Researcher: The target is the RCK C-terminal domain of the putative transport protein APJL_0985 from Actinobacillus pleuropneumoniae serotype 3.

Target sequence: ADVSVSTRGTIFRSERAVVTNENVFGKKIRHLMLKGKYEVVISRLNRAGVELIPNGEMALQFGDVLNLVGRQEDIETVRAIIGD

Starting minibinder: SERDKIARRTIKKLEKQLAKAQKRLEKLEKIGDPKNDEEIDYLYQLIDFLLDSILLHKIWLADPNDLPEEDVKEILNYFKRKIDEILERIKKLN

Here is the predicted structure of the unmutated complex.
């Protein structure tokens, strides 16, 4: 049954995080971020000063700065995965 | 508001597309025929874009957040283009 989402106290955040975990270097975003598990959108990726809209086929590199939009709890989980 | 009405309608449409893609993926994975591997890959990509689009629309509805409206529209338009592209590629495989 559908639960009304209009009455839940949902707080969304937009935060930047830096990719520093060597375990994710060169891995595609879609292979790392298990969709449906974390409610986070990567809205921007800054690579060497260039702002891009990332997609699941892009591989993460050291120093990529991601803009994460989602619930604080999920953002913090993604930070831990990418090494920030 | 008009933005809210459009976003809610779009979410409904995207959720229907998501359910269809998930059912197709489940079916093909149960079959396990390697001939379907290319379509399975496209379905994972499609589901990824659908989930992102739905979530960003929901975030947009929940306003307030820091994201400028034009940035949200740009990102959502990108997702829509990718969804349409992938659906066309799946159509060509079948």

Modeller: Every structure and binding effect discussed here is a computational prediction, not a measurement.

Researcher: The binder's D52 forms a salt bridge with the target's K35. Does D52->Q strengthen binding?

Modeller: No, predicted binding gets weaker, and no reliable bound structure emerges. Glutamine is longer and uncharged, so the site may prefer a short acid.

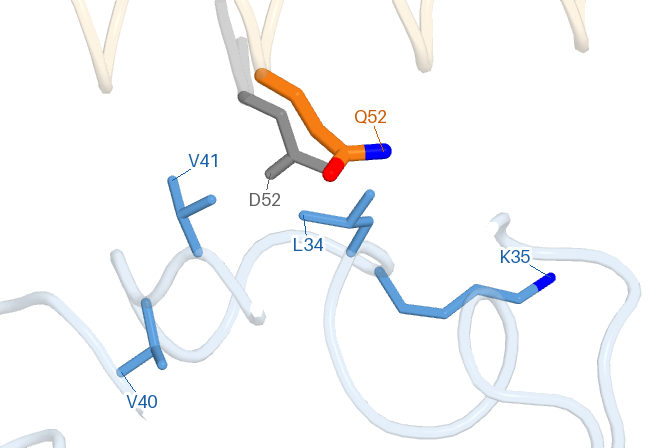
D52->Q near target K35 and V41, with the old side chain gray, the new one orange and target residues blue. Throughout, dashed lines are the polar contacts of just the one model drawn; the text goes by what most predictions agree on, which may be fewer bonds.

Researcher: Binder L51 rests against target K35, and I59 against target F12 and V69. Does L51->I/I59->N give the target a stronger partner?

Modeller: No, a weaker one is predicted, with its placement uncertain. Polar asparagine probably suits that hydrophobic patch poorly, though either mutation could be responsible.

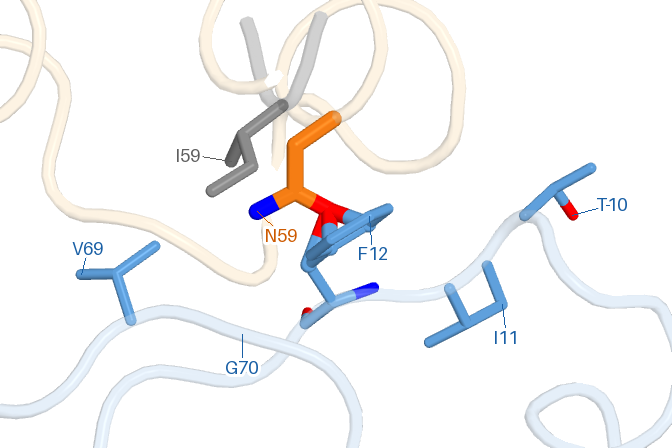
I59->N beside target F12 and V69.

Researcher: Binder Q45 touches target E57, while D48 pairs with target K35. Is Q45->N/D48->N expected to keep, gain or lose binding?

Modeller: It is expected to keep it. N45 still touches E57, N48 meets target R30, and binder Y44 reaches target R30 and L34. These contacts may offset those lost at K35, which include even D52's salt bridge.

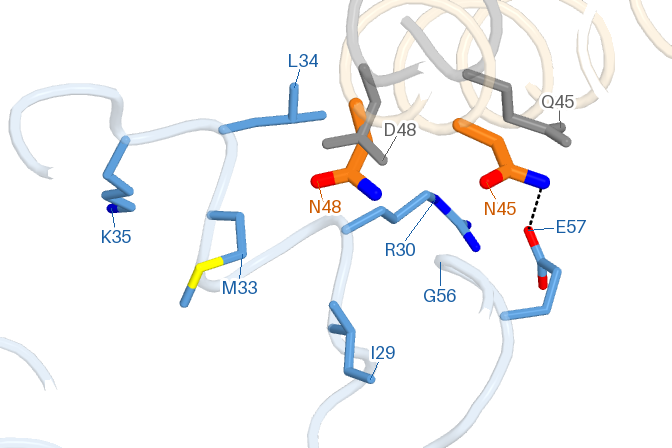
Q45->N/D48->N among target R30, K35 and E57.

Researcher: Back at binder D52, paired with target K35, could D52->H give a tighter hold?

Modeller: No, the modelled hold is looser, with no dependable pose. Like glutamine, histidine adds bulk and removes the negative charge. Since the previous round tolerates losing this salt bridge, fit may matter as well as charge.

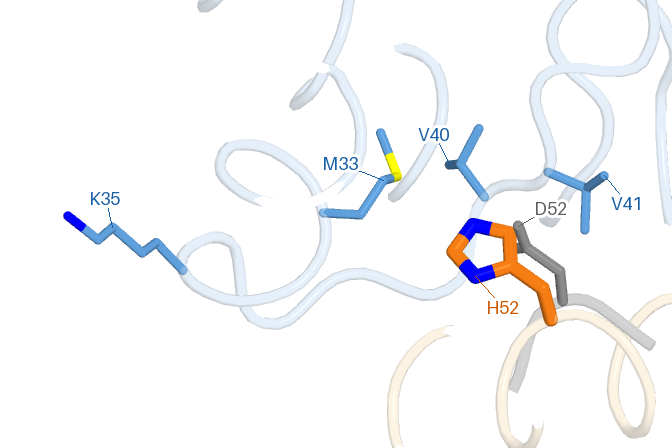
D52->H near target K35, V40 and V41.

Researcher: Binder E74 makes a salt bridge to target R44 and leans on target I53. After E74->I, does binding go down?

Modeller: Yes, predicted binding goes down, so the starting sequence remains the working design. The new contacts are uncertain, but this version of the interface may depend on that charge pair.

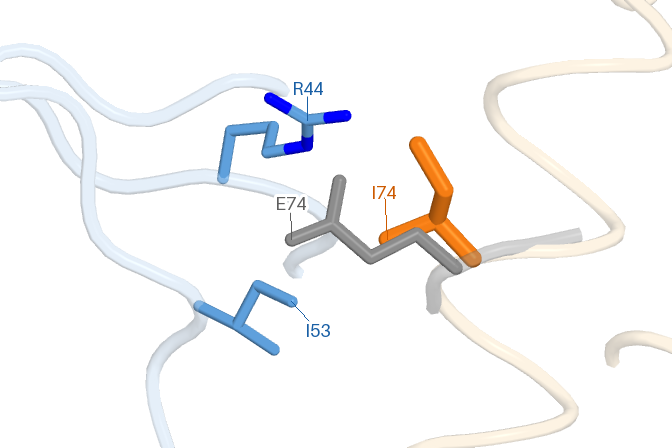
E74->I beside target R44 and I53.

Researcher: D66, in a binder loop, only grazes target S14. Does D66->V strengthen how the binder holds on?

Modeller: Yes, computed binding is far stronger, and this becomes the working design. V66 nestles against target F12, R13 and V69. It likely helps cover a hydrophobic patch where aspartate would be costly to bury.

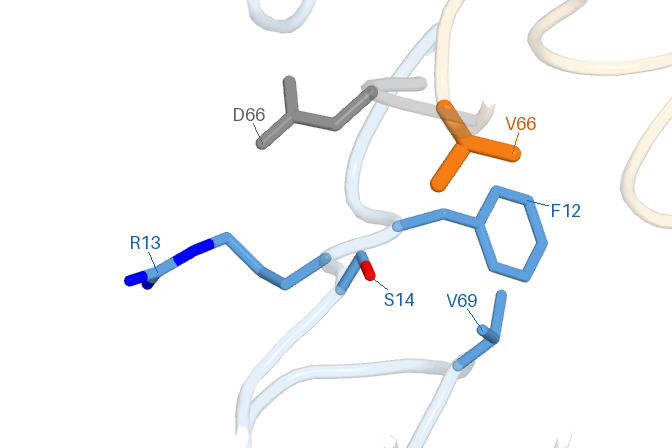
D66->V near target F12, R13, S14 and V69, with the old binder overlaid on the new pose.

Researcher: K20, on the binder's first helix, has no lasting target contact, and D71 pairs with target R44. Does K20->S/D71->E strengthen binding?

Modeller: No, predicted binding stays about the same. S20 also stays out of the interface, and E71 keeps the salt bridge, presumably because it keeps the charge.

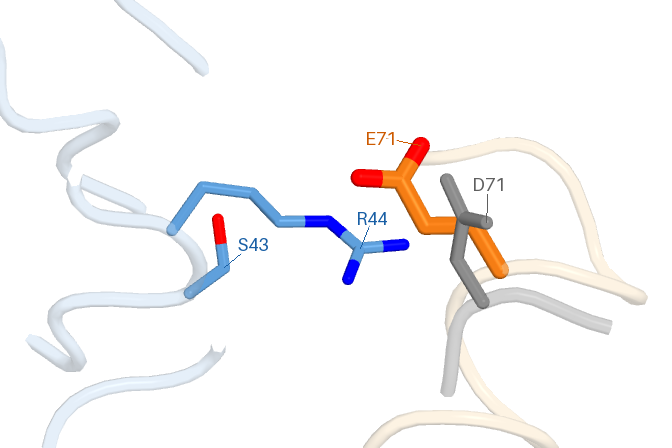
D71->E beside target S43 and R44.

Researcher: F79, on the binder's third helix, brushes target V41 and I53. Does F79->Y make a stronger partner than the working design?

Modeller: Yes, a stronger partner is predicted, and Y79 is carried forward. It makes only faint contact with target V41, I42 and I53, so the contacts don't explain why the added hydroxyl helps.

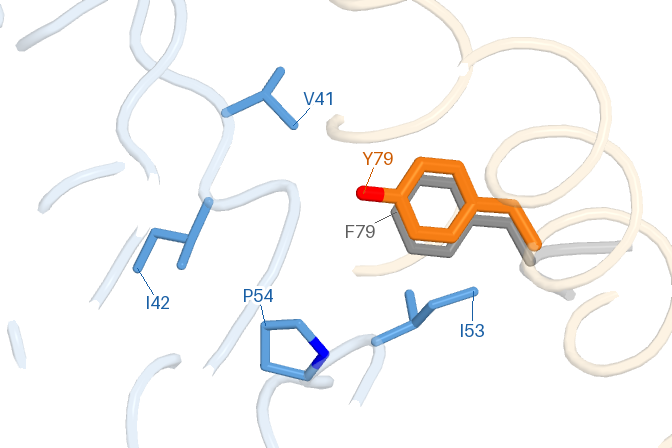
F79->Y near target V41, I42, I53 and P54.

Researcher: Binder D48 now touches target R30, pairs with target K35 and hydrogen-bonds to the backbone of target G56. V66 covers target F12, R13 and V69. Should D48->F/V66->I keep, gain or lose binding?

Modeller: It is predicted to keep it, and the working design stands. F48 lies against target I29, K35, N55 and G56, while I66 keeps valine's partners. Binder D63, L67 and E74 each lose a contact. The ring's packing may make up for the lost interactions.

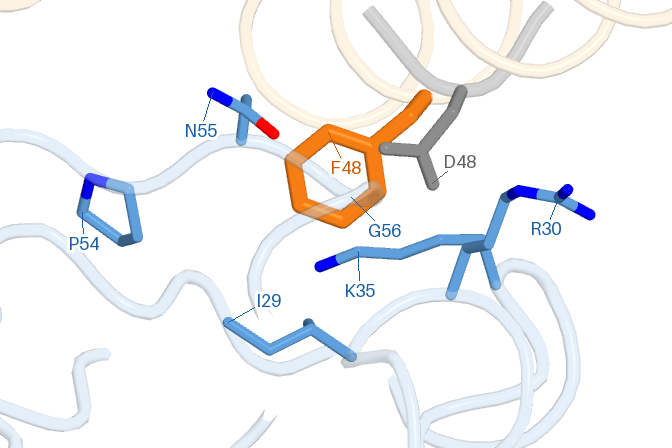
D48->F among target I29, K35, N55 and G56.

Researcher: Binder I59 sits on target F12 and V69. Could I59->R tighten the hold?

Modeller: No, the predicted hold is far looser. R59 keeps F12 and gains a salt bridge and a backbone hydrogen bond with target E39, but leaves V69. Binder D63 also loses F12, and V66 loses target R13. The new polar bonds apparently cannot repay disturbing the hydrophobic patch.

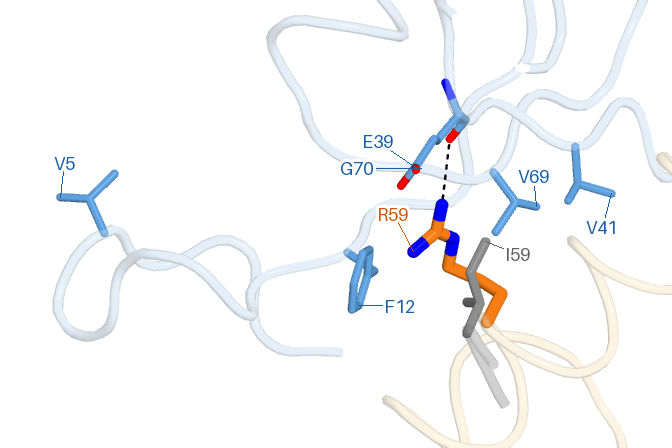
I59->R near target F12, E39 and V69.

Researcher: Binder W60 makes no consistent target contact, while E74 still pairs with target R44 and touches target I53. Does binding drop after W60->Y/E74->I?

Modeller: No, it stays level in the prediction. Y60 remains out of contact, and I74 only skims R44 and I53. E74->I is harmful in the starting design, so perhaps the improved interface needs that salt bridge less, though an effect of Y60 cannot be excluded.

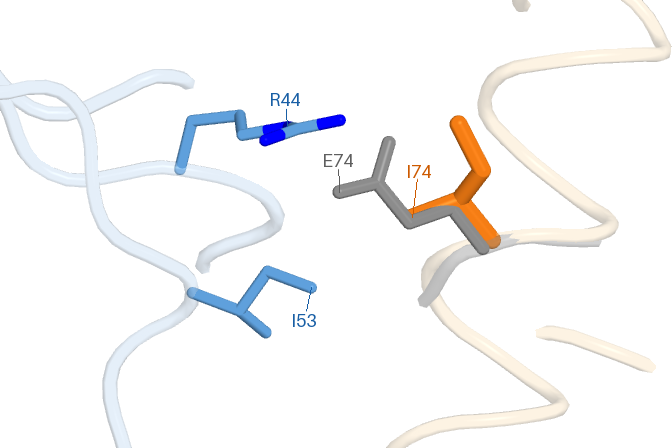
E74->I with target R44 and I53.

Researcher: Binder F49 lies against target N55, and I75 against target S43 and I53. Does F49->L/I75->V strengthen the binder's grip?

Modeller: Yes, modelled binding strengthens, and both mutations join the working design. L49 hardly reaches N55, V75 keeps both partners, and binder E74 leaves I53. Binder Y78 gains packing on N55 and a hydrogen bond to I53's backbone, while L67 reaches target S14. Smaller side chains may let their neighbours settle closer, but neither mutation can be credited alone.

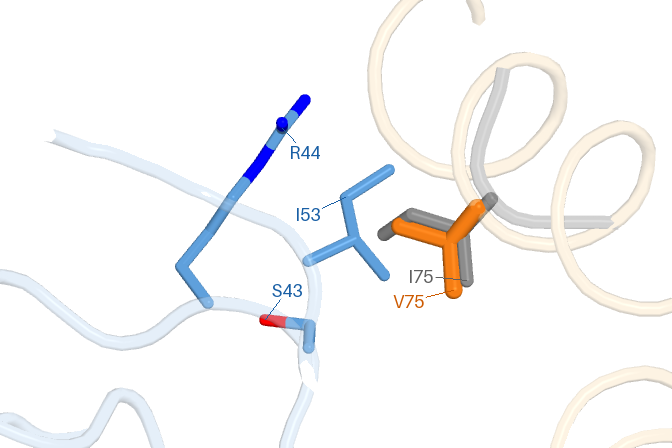
I75->V near target S43, R44 and I53.

Researcher: Binder A62 touches target F12. Does A62->L strengthen binding?

Modeller: No, computed binding is about the same. Leucine also touches only F12, so its extra bulk seems to find little more to cover.

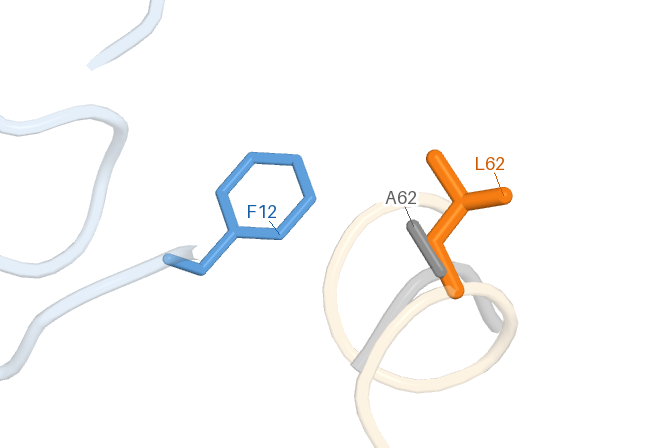
A62->L beside target F12.

Researcher: Binder D52 pairs with target K35, and V75 rests on target S43 and I53. Does D52->E/V75->Y offer the target a stronger partner?

Modeller: No, a far weaker one is predicted. E52 keeps the salt bridge, both new residues reach target V41, and binder E74 regains I53. However, the contacts recently gained by binder L67 and Y78 disappear. The bulky tyrosine may wedge the surfaces apart, though the longer acid could contribute.

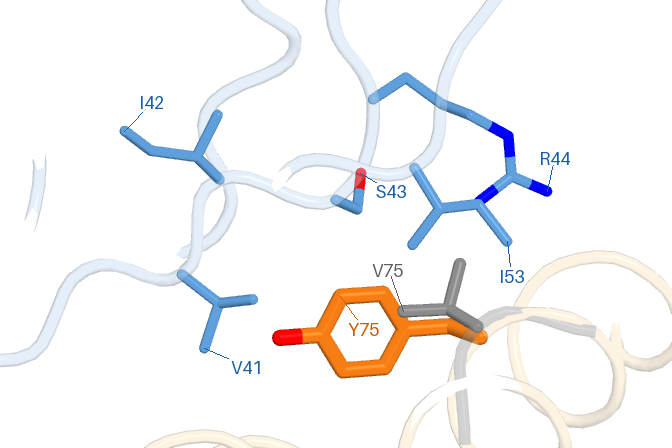
V75->Y among target V41, S43 and I53.

Researcher: With binder V66 seated on target F12, R13 and V69, is V66->Y expected to keep, gain or lose binding?

Modeller: It is expected to lose binding. Y66 merely grazes F12, binder D63 leaves F12, and L67 leaves target S14, although E74 regains target I53. Valine and isoleucine both fit here, so tyrosine is probably too large.

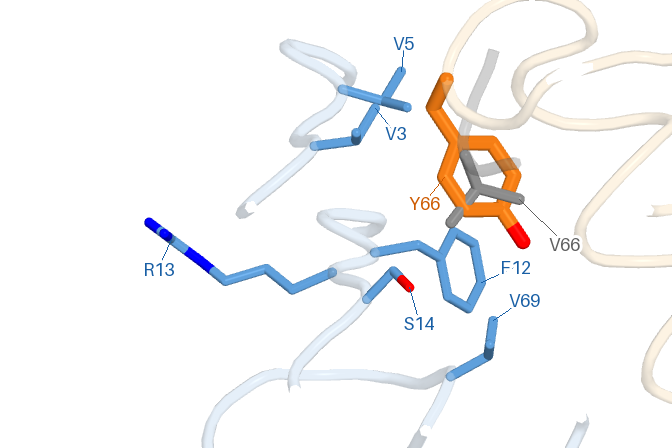
V66->Y near target F12, R13, S14 and V69.

Researcher: Binder D71 pairs with target R44, and V75 contacts target S43 and I53. Could D71->P/V75->T give a tighter hold?

Modeller: No, the computed hold is looser. P71 scarcely meets R44, while T75 keeps I53 and hydrogen-bonds to S43's backbone. Binder Y78 loses its backbone bond to I53, and D63 leaves target F12. Proline may distort the helix, or threonine may be too polar; this round cannot separate them.

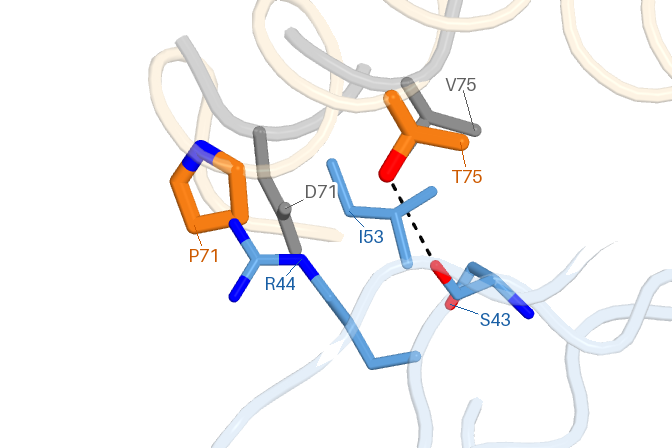
D71->P/V75->T beside target S43, R44 and I53.

Researcher: Returning to binder A62, against target F12, does binding go down after A62->E?

Modeller: No, predicted binding stays level. E62 still touches F12. Tolerance of both leucine and glutamate suggests a position at the rim, where a charge can stay in water.

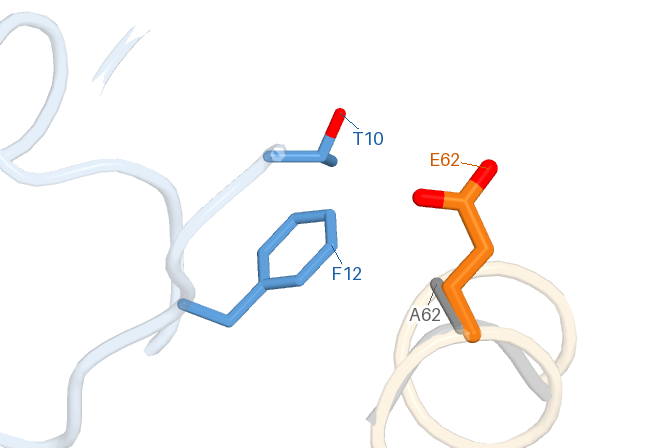
A62->E near target T10 and F12.

Researcher: The binder's loop residue D63 rests on target F12, and Y79 lightly contacts target V41, I42 and P54. Does D63->L/Y79->D strengthen the hold?

Modeller: No, predicted binding gets far weaker, with no trustworthy pose to inspect. Replacing an aromatic ring with a charge near hydrophobic residues is a plausible cause, but L63 may share the blame.

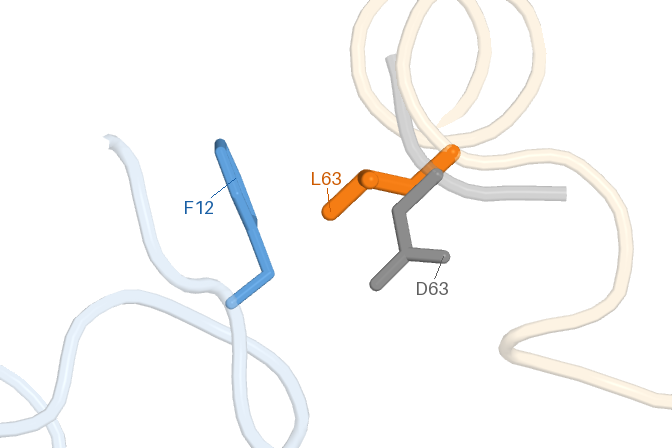
D63->L beside target F12.

Researcher: Binder D71 still forms its salt bridge with target R44. Does D71->E alone strengthen binding?

Modeller: No, modelled binding stays about the same. This time E71 only brushes target S43, R44 and N67, and binder L67 loses target S14. That salt bridge therefore seems dispensable in the working design.

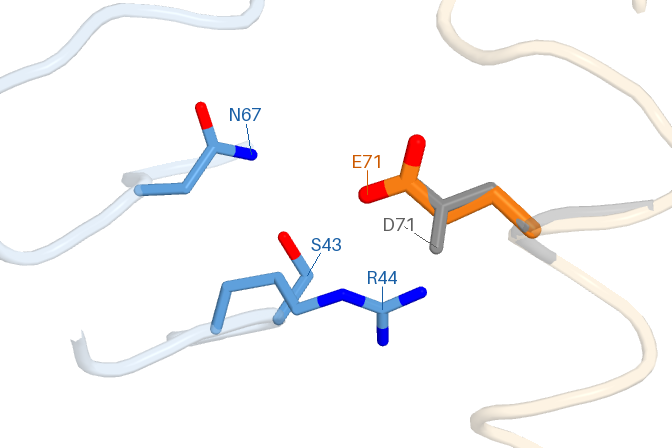
D71->E near target S43, R44 and N67.

Researcher: Which design comes out best overall?

Modeller: The one carrying F49->L/D66->V/I75->V/F79->Y. It is predicted to bind far better than the start, with a confidently modelled interface.

Final sequence: SERDKIARRTIKKLEKQLAKAQKRLEKLEKIGDPKNDEEIDYLYQLIDLLLDSILLHKIWLADPNVLPEEDVKEVLNYYKRKIDEILERIKKLN

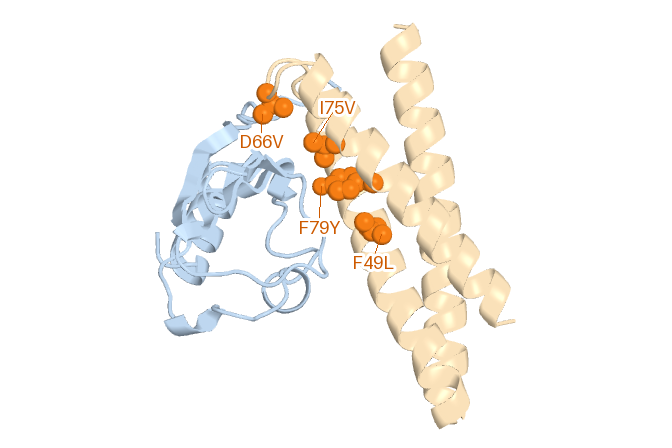
The whole final complex, with the target pale blue, the binder pale orange and side chains that differ from the start as orange spheres.

Researcher: What does this target want from a binder?

Modeller: The predictions favor branched hydrophobic side chains over target F12 and V69: isoleucine at binder position 59 and valine or isoleucine at 66, supported by L67. Along the binder's second helix, they favor aspartate at 52, facing target K35. Binder L55 covers target E39, V40 and V41, though no round varies it.

On the third helix, they favor tyrosine at 79 and valine at 75, the latter together with leucine at 49 on the second. In that combination, binder Y78 hydrogen-bonds to target I53 and N55. The binder's acids at 71 and 74 pair with target R44, but each bridge looks dispensable in improved designs. Binder positions 45, 48 and 62 tolerate the mutations tried.

The predictions argue against arginine at binder position 59, aspartate or tyrosine at 66, and glutamine or histidine at 52. Asparagine at 59, proline at 71, tyrosine or threonine at 75 and aspartate at 79 are also suspect, though seen only in paired mutations. Overall, they favor a close fit that preserves neighbouring contacts over extra bulk or an added salt bridge.